Fitting a nanobody to a response regulator receiver domain

How does a binder grip a shallow, greasy surface with charges around its edge? Hydrophobic side chains must cover it without crowding it, while any buried polar group needs a partner. This is the problem posed by a site of helices and loops on a response regulator receiver domain protein from Rhodospirillales. Every structure and binding outcome here is a prediction, and none comes from measurement.

Target: MHVQVKIRAASRALRLLVAEDEAVIALGLKQFLLSAGHDVCGIVATADDAVAAAGRLHPDLVLMDIMLRNGDGVDAACSIWEAYRIRSLFMSALDMATQRDRAAAAYPLGFLTKPYRCEDLLSRLEQAACAGIGA

Starting nanobody: QVQLVESGGGSVQAGGSLRLSCAASGVGGSIIVMGWFRQAPGKQREFVAAILLPPTKTYYADSVKGRFTITRDNAKNTMYLQMDSLKPEDTAVYYCNALSFDPRSPLQVYWGQGTQVTVSS

The predicted pose of the binder on its target:
Amino acid sequence: MHVQVKIRAASRALRLLVAEDEAVIALGLKQFLLSAGHDVCGIVATADDAVAAAGRLHPDLVLMDIMLRNGDGVDAACSIWEAYRIRSLFMSALDMATQRDRAAAAYPLGFLTKPYRCEDLLSRLEQAACAGIGA
Amino acid sequence: QVQLVESGGGSVQAGGSLRLSCAASGVGGSIIVMGWFRQAPGKQREFVAAILLPPTKTYYADSVKGRFTITRDNAKNTMYLQMDSLKPEDTAVYYCNALSFDPRSPLQVYWGQGTQVTVSS
């Protein structure tokens, strides 16, 4: 008998781009999101790669760490929205609260404060799907 | 609560081999990813290798592919990095890390204290 807490399957699969410079987190997120029924179409570690990958892969949503190597995740999300009309869900540390005002230009789905629970991420993705993201 | 202890570091001549170990204790949930990173003096920390919980998948930085092998003993929550054909540019402090999964707890990465690897020409 499997004793692990079961992950609720997504009601509709989203194509997700993960922008995260901590490889262990990015790989863990990919595994988790796939098991929940979503697709991870790409993983990038820098803000510039996030912008390039968004244009190349056309994800439904970007999971964007605000603090990326070689760039600013907020600036990247703004560029992605301006160029491709793809929204982002931000992951941020608690001490980054002032980034919310600057991030408004990206038309973000919202913010998850690090460290976040996987069930909270899934809840946000269900809300995005229900609001028509990726339809 | 998760504690990671690296071991197996040391000094070796170029072309030699070392095996690093990373033992995890205090696990309250399942460790779903374990990895190795390294930091040379004056450089940023860089990814080396990672291994996922079964179904097992391994990932390597391009600079170490074919020379390094990551394995995991799930029963002991211990991961190993076999480093062969070592080069002076592999000299660094090697850190292990782990991602513990519990959907009701915050997603958390744990880091070890590091072990020095020195490769002489």

Numbering runs sequentially along each chain, without an antibody scheme. At the start, the binder's CDR1, CDR2 and framework lie against the target helix spanning A23 to F32, while CDR3 also reaches target P115 to E119. Substitutions are always in the binder, and the starting design is the first running best.

1. Q: What follows from G35A in CDR1, L52F and Y59F in CDR2, and L99F in CDR3? A: The combination is predicted to be severely damaging. Binder G35 originally grazes target V24, L52 and Y59 meet target L27, and L99 covers target G28. The candidate cannot be placed reliably. Added bulk may crowd the helix, but no single substitution can be blamed.

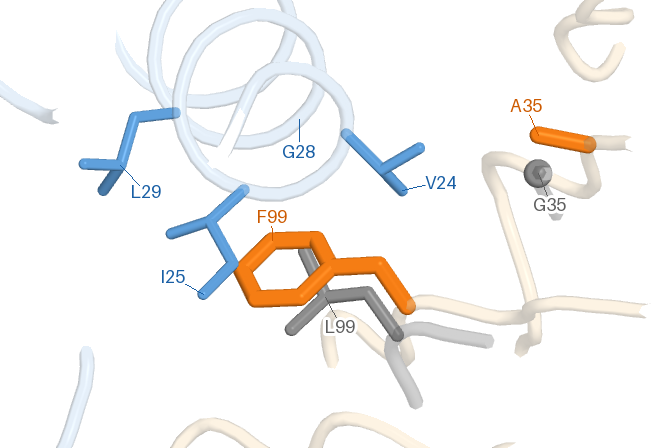
L99F and G35A near target V24, I25, G28 and L29, with old side chains gray, new ones orange and target residues blue. In every panel, a dashed line is a polar contact in that particular model; only those that persist from model to model count as bonds in the text.

2. Q: How does the binder take G35M with the CDR2 substitutions L52I, P55R and Y59F? A: Severe damage is predicted, and no dependable complex emerges. Methionine adds a long side chain beside target V24, while arginine brings charge where proline brushes target Q31. Both candidates so far alter positions 35, 52 and 59, so their effects remain entangled.

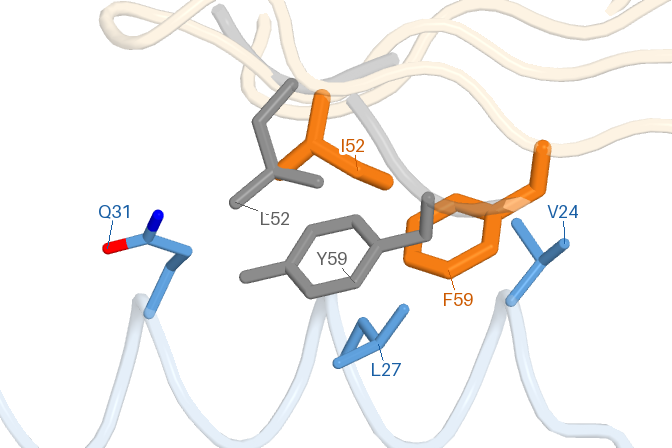
L52I and Y59F beside target V24, L27 and Q31.

3. Q: What about S105G and L107F, both in CDR3? A: The pair is predicted to be tolerated, with no clear change, and the starting design stays. Binder F107 keeps the leucine's contacts with target L29 and Y116 and adds F32 and C118. Its backbone hydrogen bond to target Y116 disappears, while G105 forms one with target C118. Gains and losses may roughly cancel.

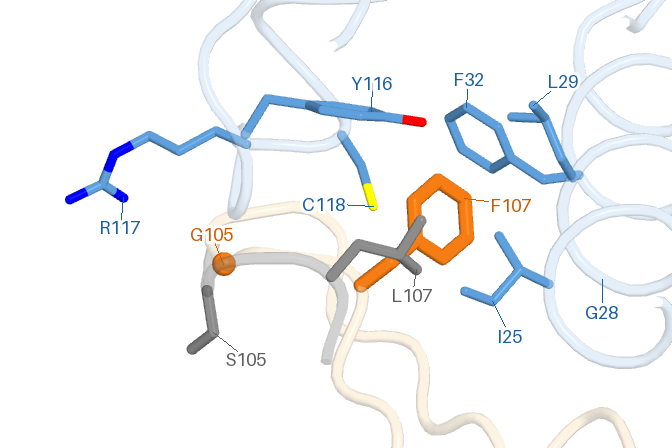
L107F and S105G with target L29, F32, Y116, R117 and C118.

4. Q: What happens when two CDR3 leucines become their isomer, in L99I and L107I? A: This is predicted to be plainly damaging. The leucines rest on target G28, L29 and Y116, whereas the candidate has no trustworthy placement. Isoleucine is similarly greasy but branches nearer the backbone, which suggests that shape matters at one or both positions.

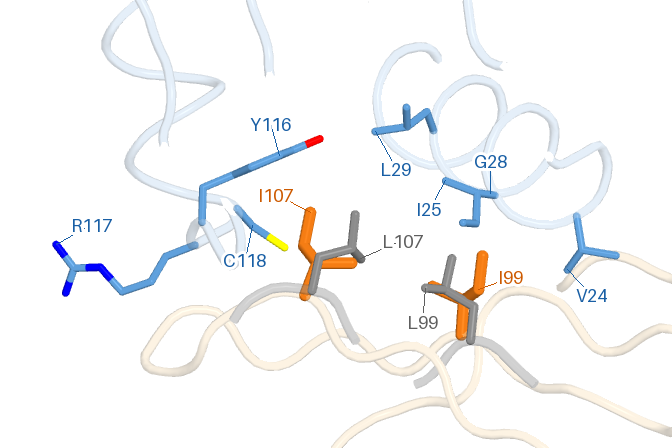
L107I and L99I near target G28, L29 and Y116.

5. Q: Where do S30N and M34I in CDR1, with F101H and S105D in CDR3, leave the design? A: They are predicted to be highly damaging, and the binding mode becomes uncertain. Binder residues 30, 34 and 105 start with little or no contact, but F101 nestles against target I7, F32 and C118. A more polar histidine may suit that patch poorly, though it is not tested alone.

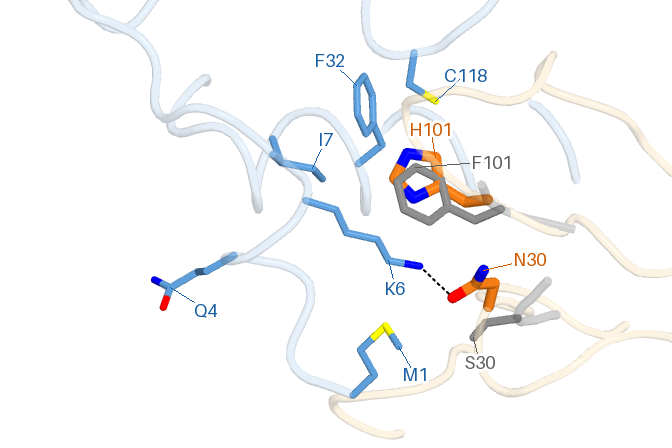
F101H and S30N near target Q4, I7, F32 and C118.

6. Q: How does CDR3 respond to L99Q, P103N, S105V and P106M? A: The prediction is one of heavy damage, with no credible docking. Binder P103 originally touches target V5 and shares a backbone hydrogen bond with E119, while P106 lies on target P115. Losing both prolines could loosen the loop, and glutamine puts a polar amide over target G28.

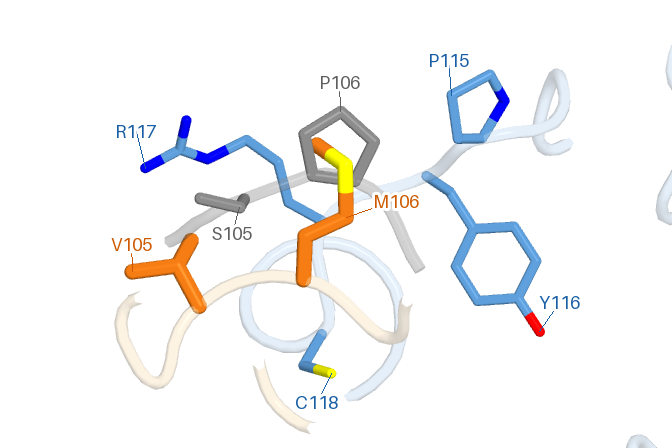
P106M and S105V along target P115, Y116, R117 and C118.

7. Q: What do L99W and V109E do in CDR3? A: Together they are predicted to be clearly damaging. Binder L99 and V109 cover target G28 and I25, but the candidate's position is unresolved. Tryptophan may be too large, or glutamate may pay for shedding water beside a hydrocarbon that cannot balance its charge.

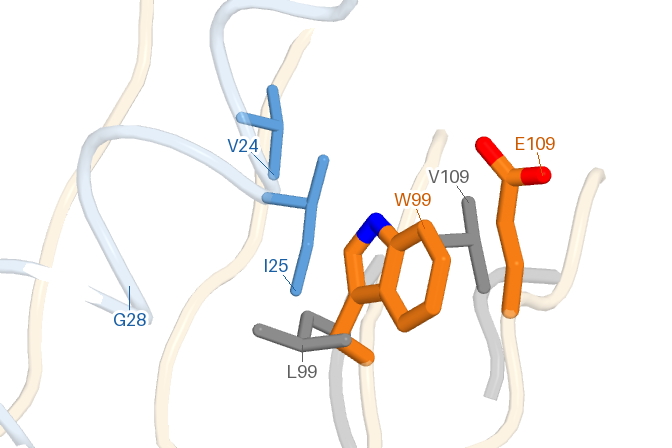
L99W and V109E facing target V24, I25 and G28.

8. Q: And two arginines, L53R in CDR2 and L107R in CDR3? A: These are predicted to be very damaging, leaving no reliable complex. Binder L53 only skims target Q31, whereas L107 sits against target L29 and Y116. A charge in that hydrophobic position is the likelier culprit, by inference.

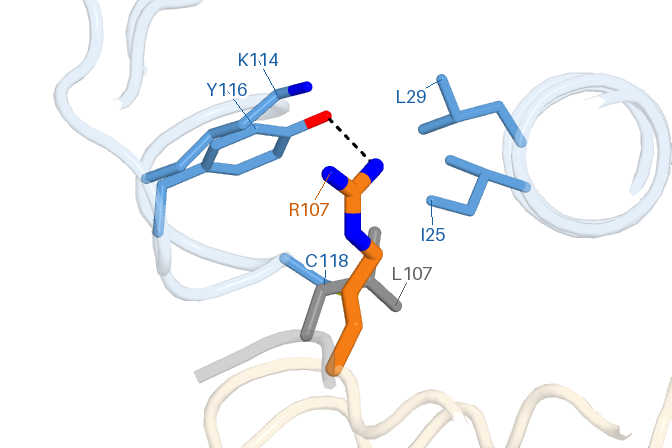
L107R near target I25, L29, Y116 and C118.

9. Q: What comes of G28N in CDR1 with F101I, P106Y and L107F in CDR3? A: The set is predicted to be strongly advantageous, and all four substitutions pass into the new running best. Binder residue 28 makes no steady contact before or after. I101 retains target F32 and C118, exchanging I7 for V3 and V5. Y106 extends the proline's contact with target P115 to Y116 and R117. F107 again adds target F32 and C118, this time keeping the backbone bond to Y116. Broader hydrophobic coverage plausibly explains the gain, but candidate 3 shows that L107F does not guarantee one.

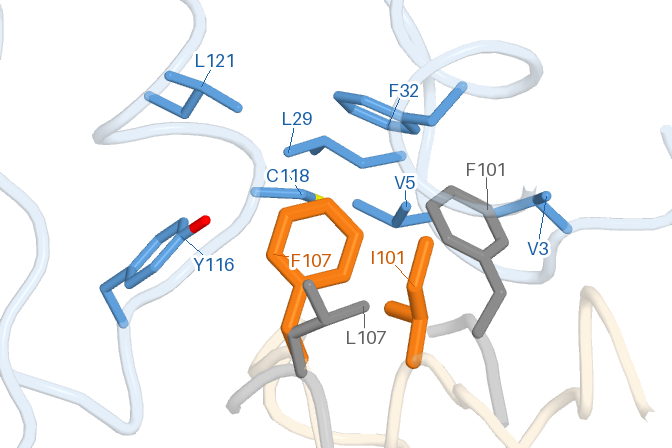
L107F and F101I among target V3, V5, L29, F32, Y116 and C118.

10. Q: How does this design fare with S30G in CDR1 and N97W in CDR3? A: A large, damaging effect is predicted. Binder residue 30 loses its faint contact with the target's N-terminus. W97 meets target V24 as the asparagine does, but the binder shifts. Despite new CDR3 contacts, I32 and V33 leave target G28, and V33 also leaves V24. The large ring may be levering CDR1 away.

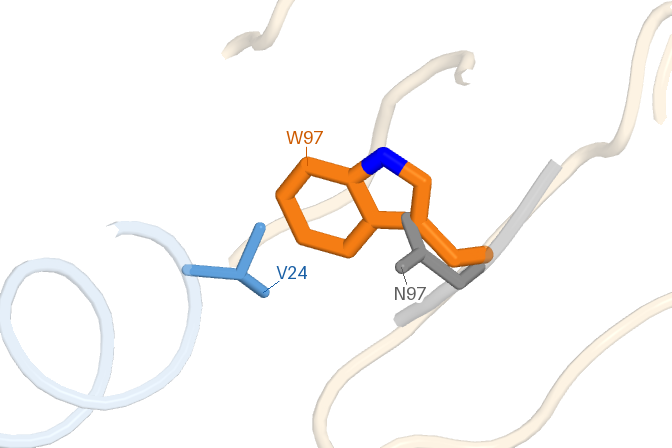
N97W beside target V24, with the old binder laid onto the new pose.

11. Q: What is the effect of A50S and Y59V in CDR2? A: The pair is predicted to be severely damaging, and its placement is unreliable. Binder A50 lies at the fringe of target V24 and L27, and Y59 leans on L27. Serine adds polarity there, while valine probably lacks the ring's reach.

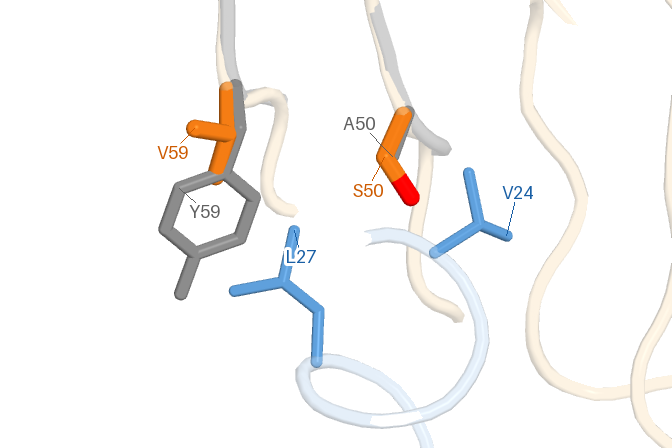
A50S and Y59V near target V24 and L27, with the variant laid onto the earlier design's pose.

12. Q: What of N97F and R104W in CDR3? A: Here the prediction is strongly damaging. Binder F97 still meets target V24, and W104 grazes target R117 as the arginine does. The binder shifts, gaining contacts with target Q31 but losing V33's hold on the helix and the salt bridge from framework R45 to target E22. Both aromatics tried at 97 accompany a shift, suggesting limited room.

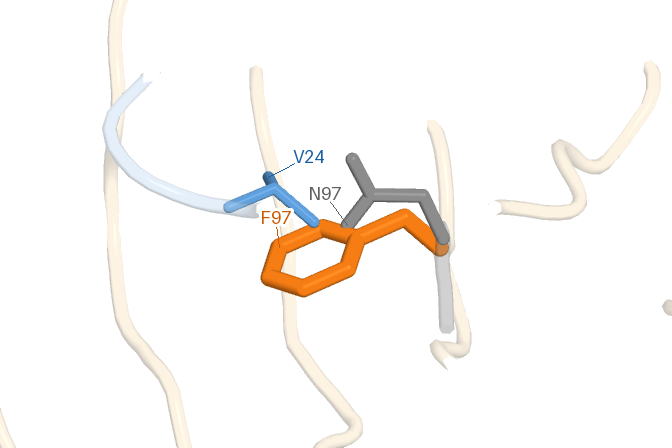
N97F beside target V24, with the old binder laid onto the new pose.

13. Q: How do V33I in CDR1 and P103V, Y106W and F107Y in CDR3 turn out? A: They are predicted to be deeply damaging, with no convincing complex. Binder P103 has no steady contact by now, but V33 sits on target V24 and G28, and Y106 on target P115 to R117. Enlarging them may disturb the fit, as may a hydroxyl on residue 107 near target L29 and F32.

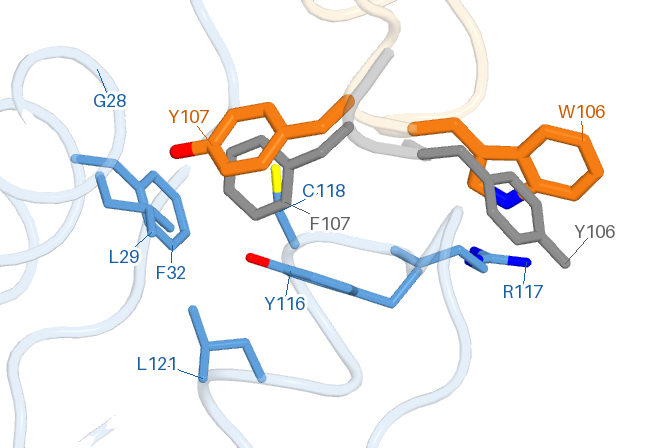
F107Y and Y106W near target L29, F32, Y116, R117 and C118.

14. Q: What results from K57D in CDR2 and L99F in CDR3? A: This pair is predicted to be plainly advantageous, and both substitutions join the running best. Binder residue 57 gives up a marginal contact with target Q31. F99 keeps the leucine's contacts with target I25 and G28 and adds V24 and L29, while F107 now reaches target L121. Glycine has no side chain, so target G28 plausibly leaves a hollow for a flat ring, though K57D may also contribute. L99F also appears in candidate 1, so its company evidently matters.

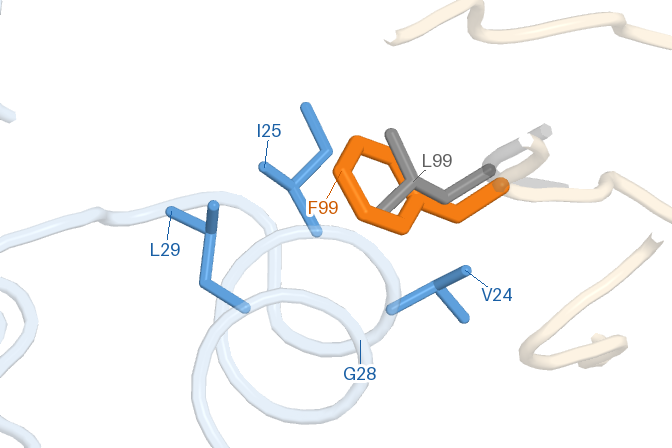
L99F over target V24, I25, G28 and L29.

15. Q: What follows from V33L in CDR1 with F99Y, I101W and R104Q in CDR3? A: Severe damage is predicted, and the candidate cannot be docked with confidence. Binder V33 and F99 lie against the helix, and I101 against target F32 and C118, so larger residues could crowd them. R104 hydrogen-bonds to target R117 through backbone, which says little about the effect of glutamine.

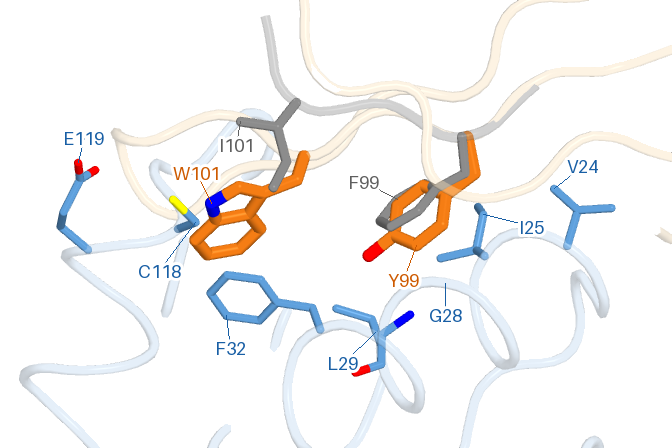
I101W and F99Y near target G28, L29, F32 and C118, with the variant laid onto the earlier design's pose.

16. Q: What happens with S30I and I32L in CDR1, P54R in CDR2 and S105G in CDR3? A: The set is predicted to be tolerated, leaving matters about even, and is not carried forward. Binder I30 stays peripheral. L32 keeps target G28 but loses Q31, which gains a backbone hydrogen bond from R54. G105 retains the backbone bond to target C118 but loses the serine's bond to E119. These exchanges at the rim appear to balance.

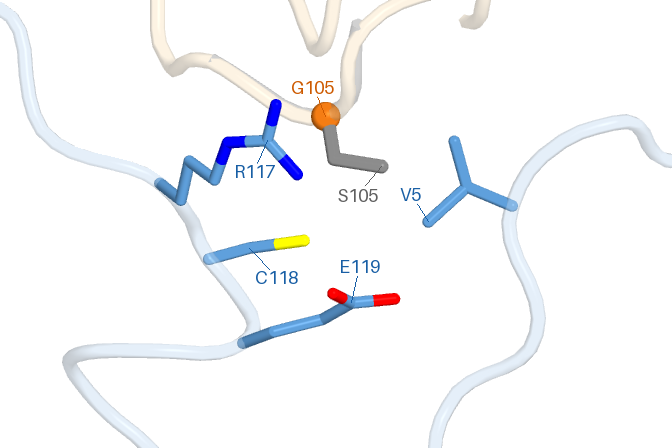
S105G near target R117, C118 and E119.

The best design overall is candidate 14, carrying G28N, K57D, L99F, F101I, P106Y and L107F. It is predicted to bind far better than the start, with a confidently modelled interface.

Final nanobody: QVQLVESGGGSVQAGGSLRLSCAASGVNGSIIVMGWFRQAPGKQREFVAAILLPPTDTYYADSVKGRFTITRDNAKNTMYLQMDSLKPEDTAVYYCNAFSIDPRSYFQVYWGQGTQVTVSS

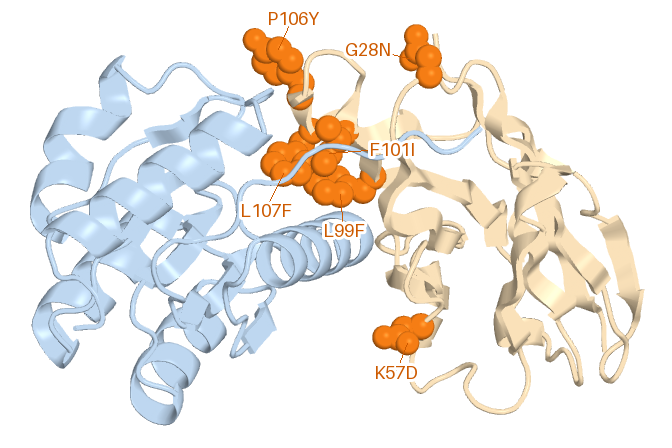
The final complex, with the target pale blue, the binder pale orange and side chains that differ from the start as orange spheres.

What does this target want from a binder? The predictions favor closely fitted hydrophobic side chains in CDR3: phenylalanine at 99 over target G28, isoleucine at 101 against F32 and C118, tyrosine at 106 along P115 to R117, and phenylalanine at 107 among L29, F32, Y116 and L121. The favored design also keeps binder I32, V33, F37, F47, Y59 and V109 on the helix, with the modest N97 beside target V24. Polar links secure the edges: binder R45 pairs with target E22, S105 bonds to target E119, and the CDR3 backbone bonds to target Y116 and C118.

The predictions disfavor aromatics at 97, charge at 107 or 109, added polarity at 99, 101 or 107, and tryptophan at 99, 101 or 106. Because every candidate combines substitutions, each of these preferences is an inference.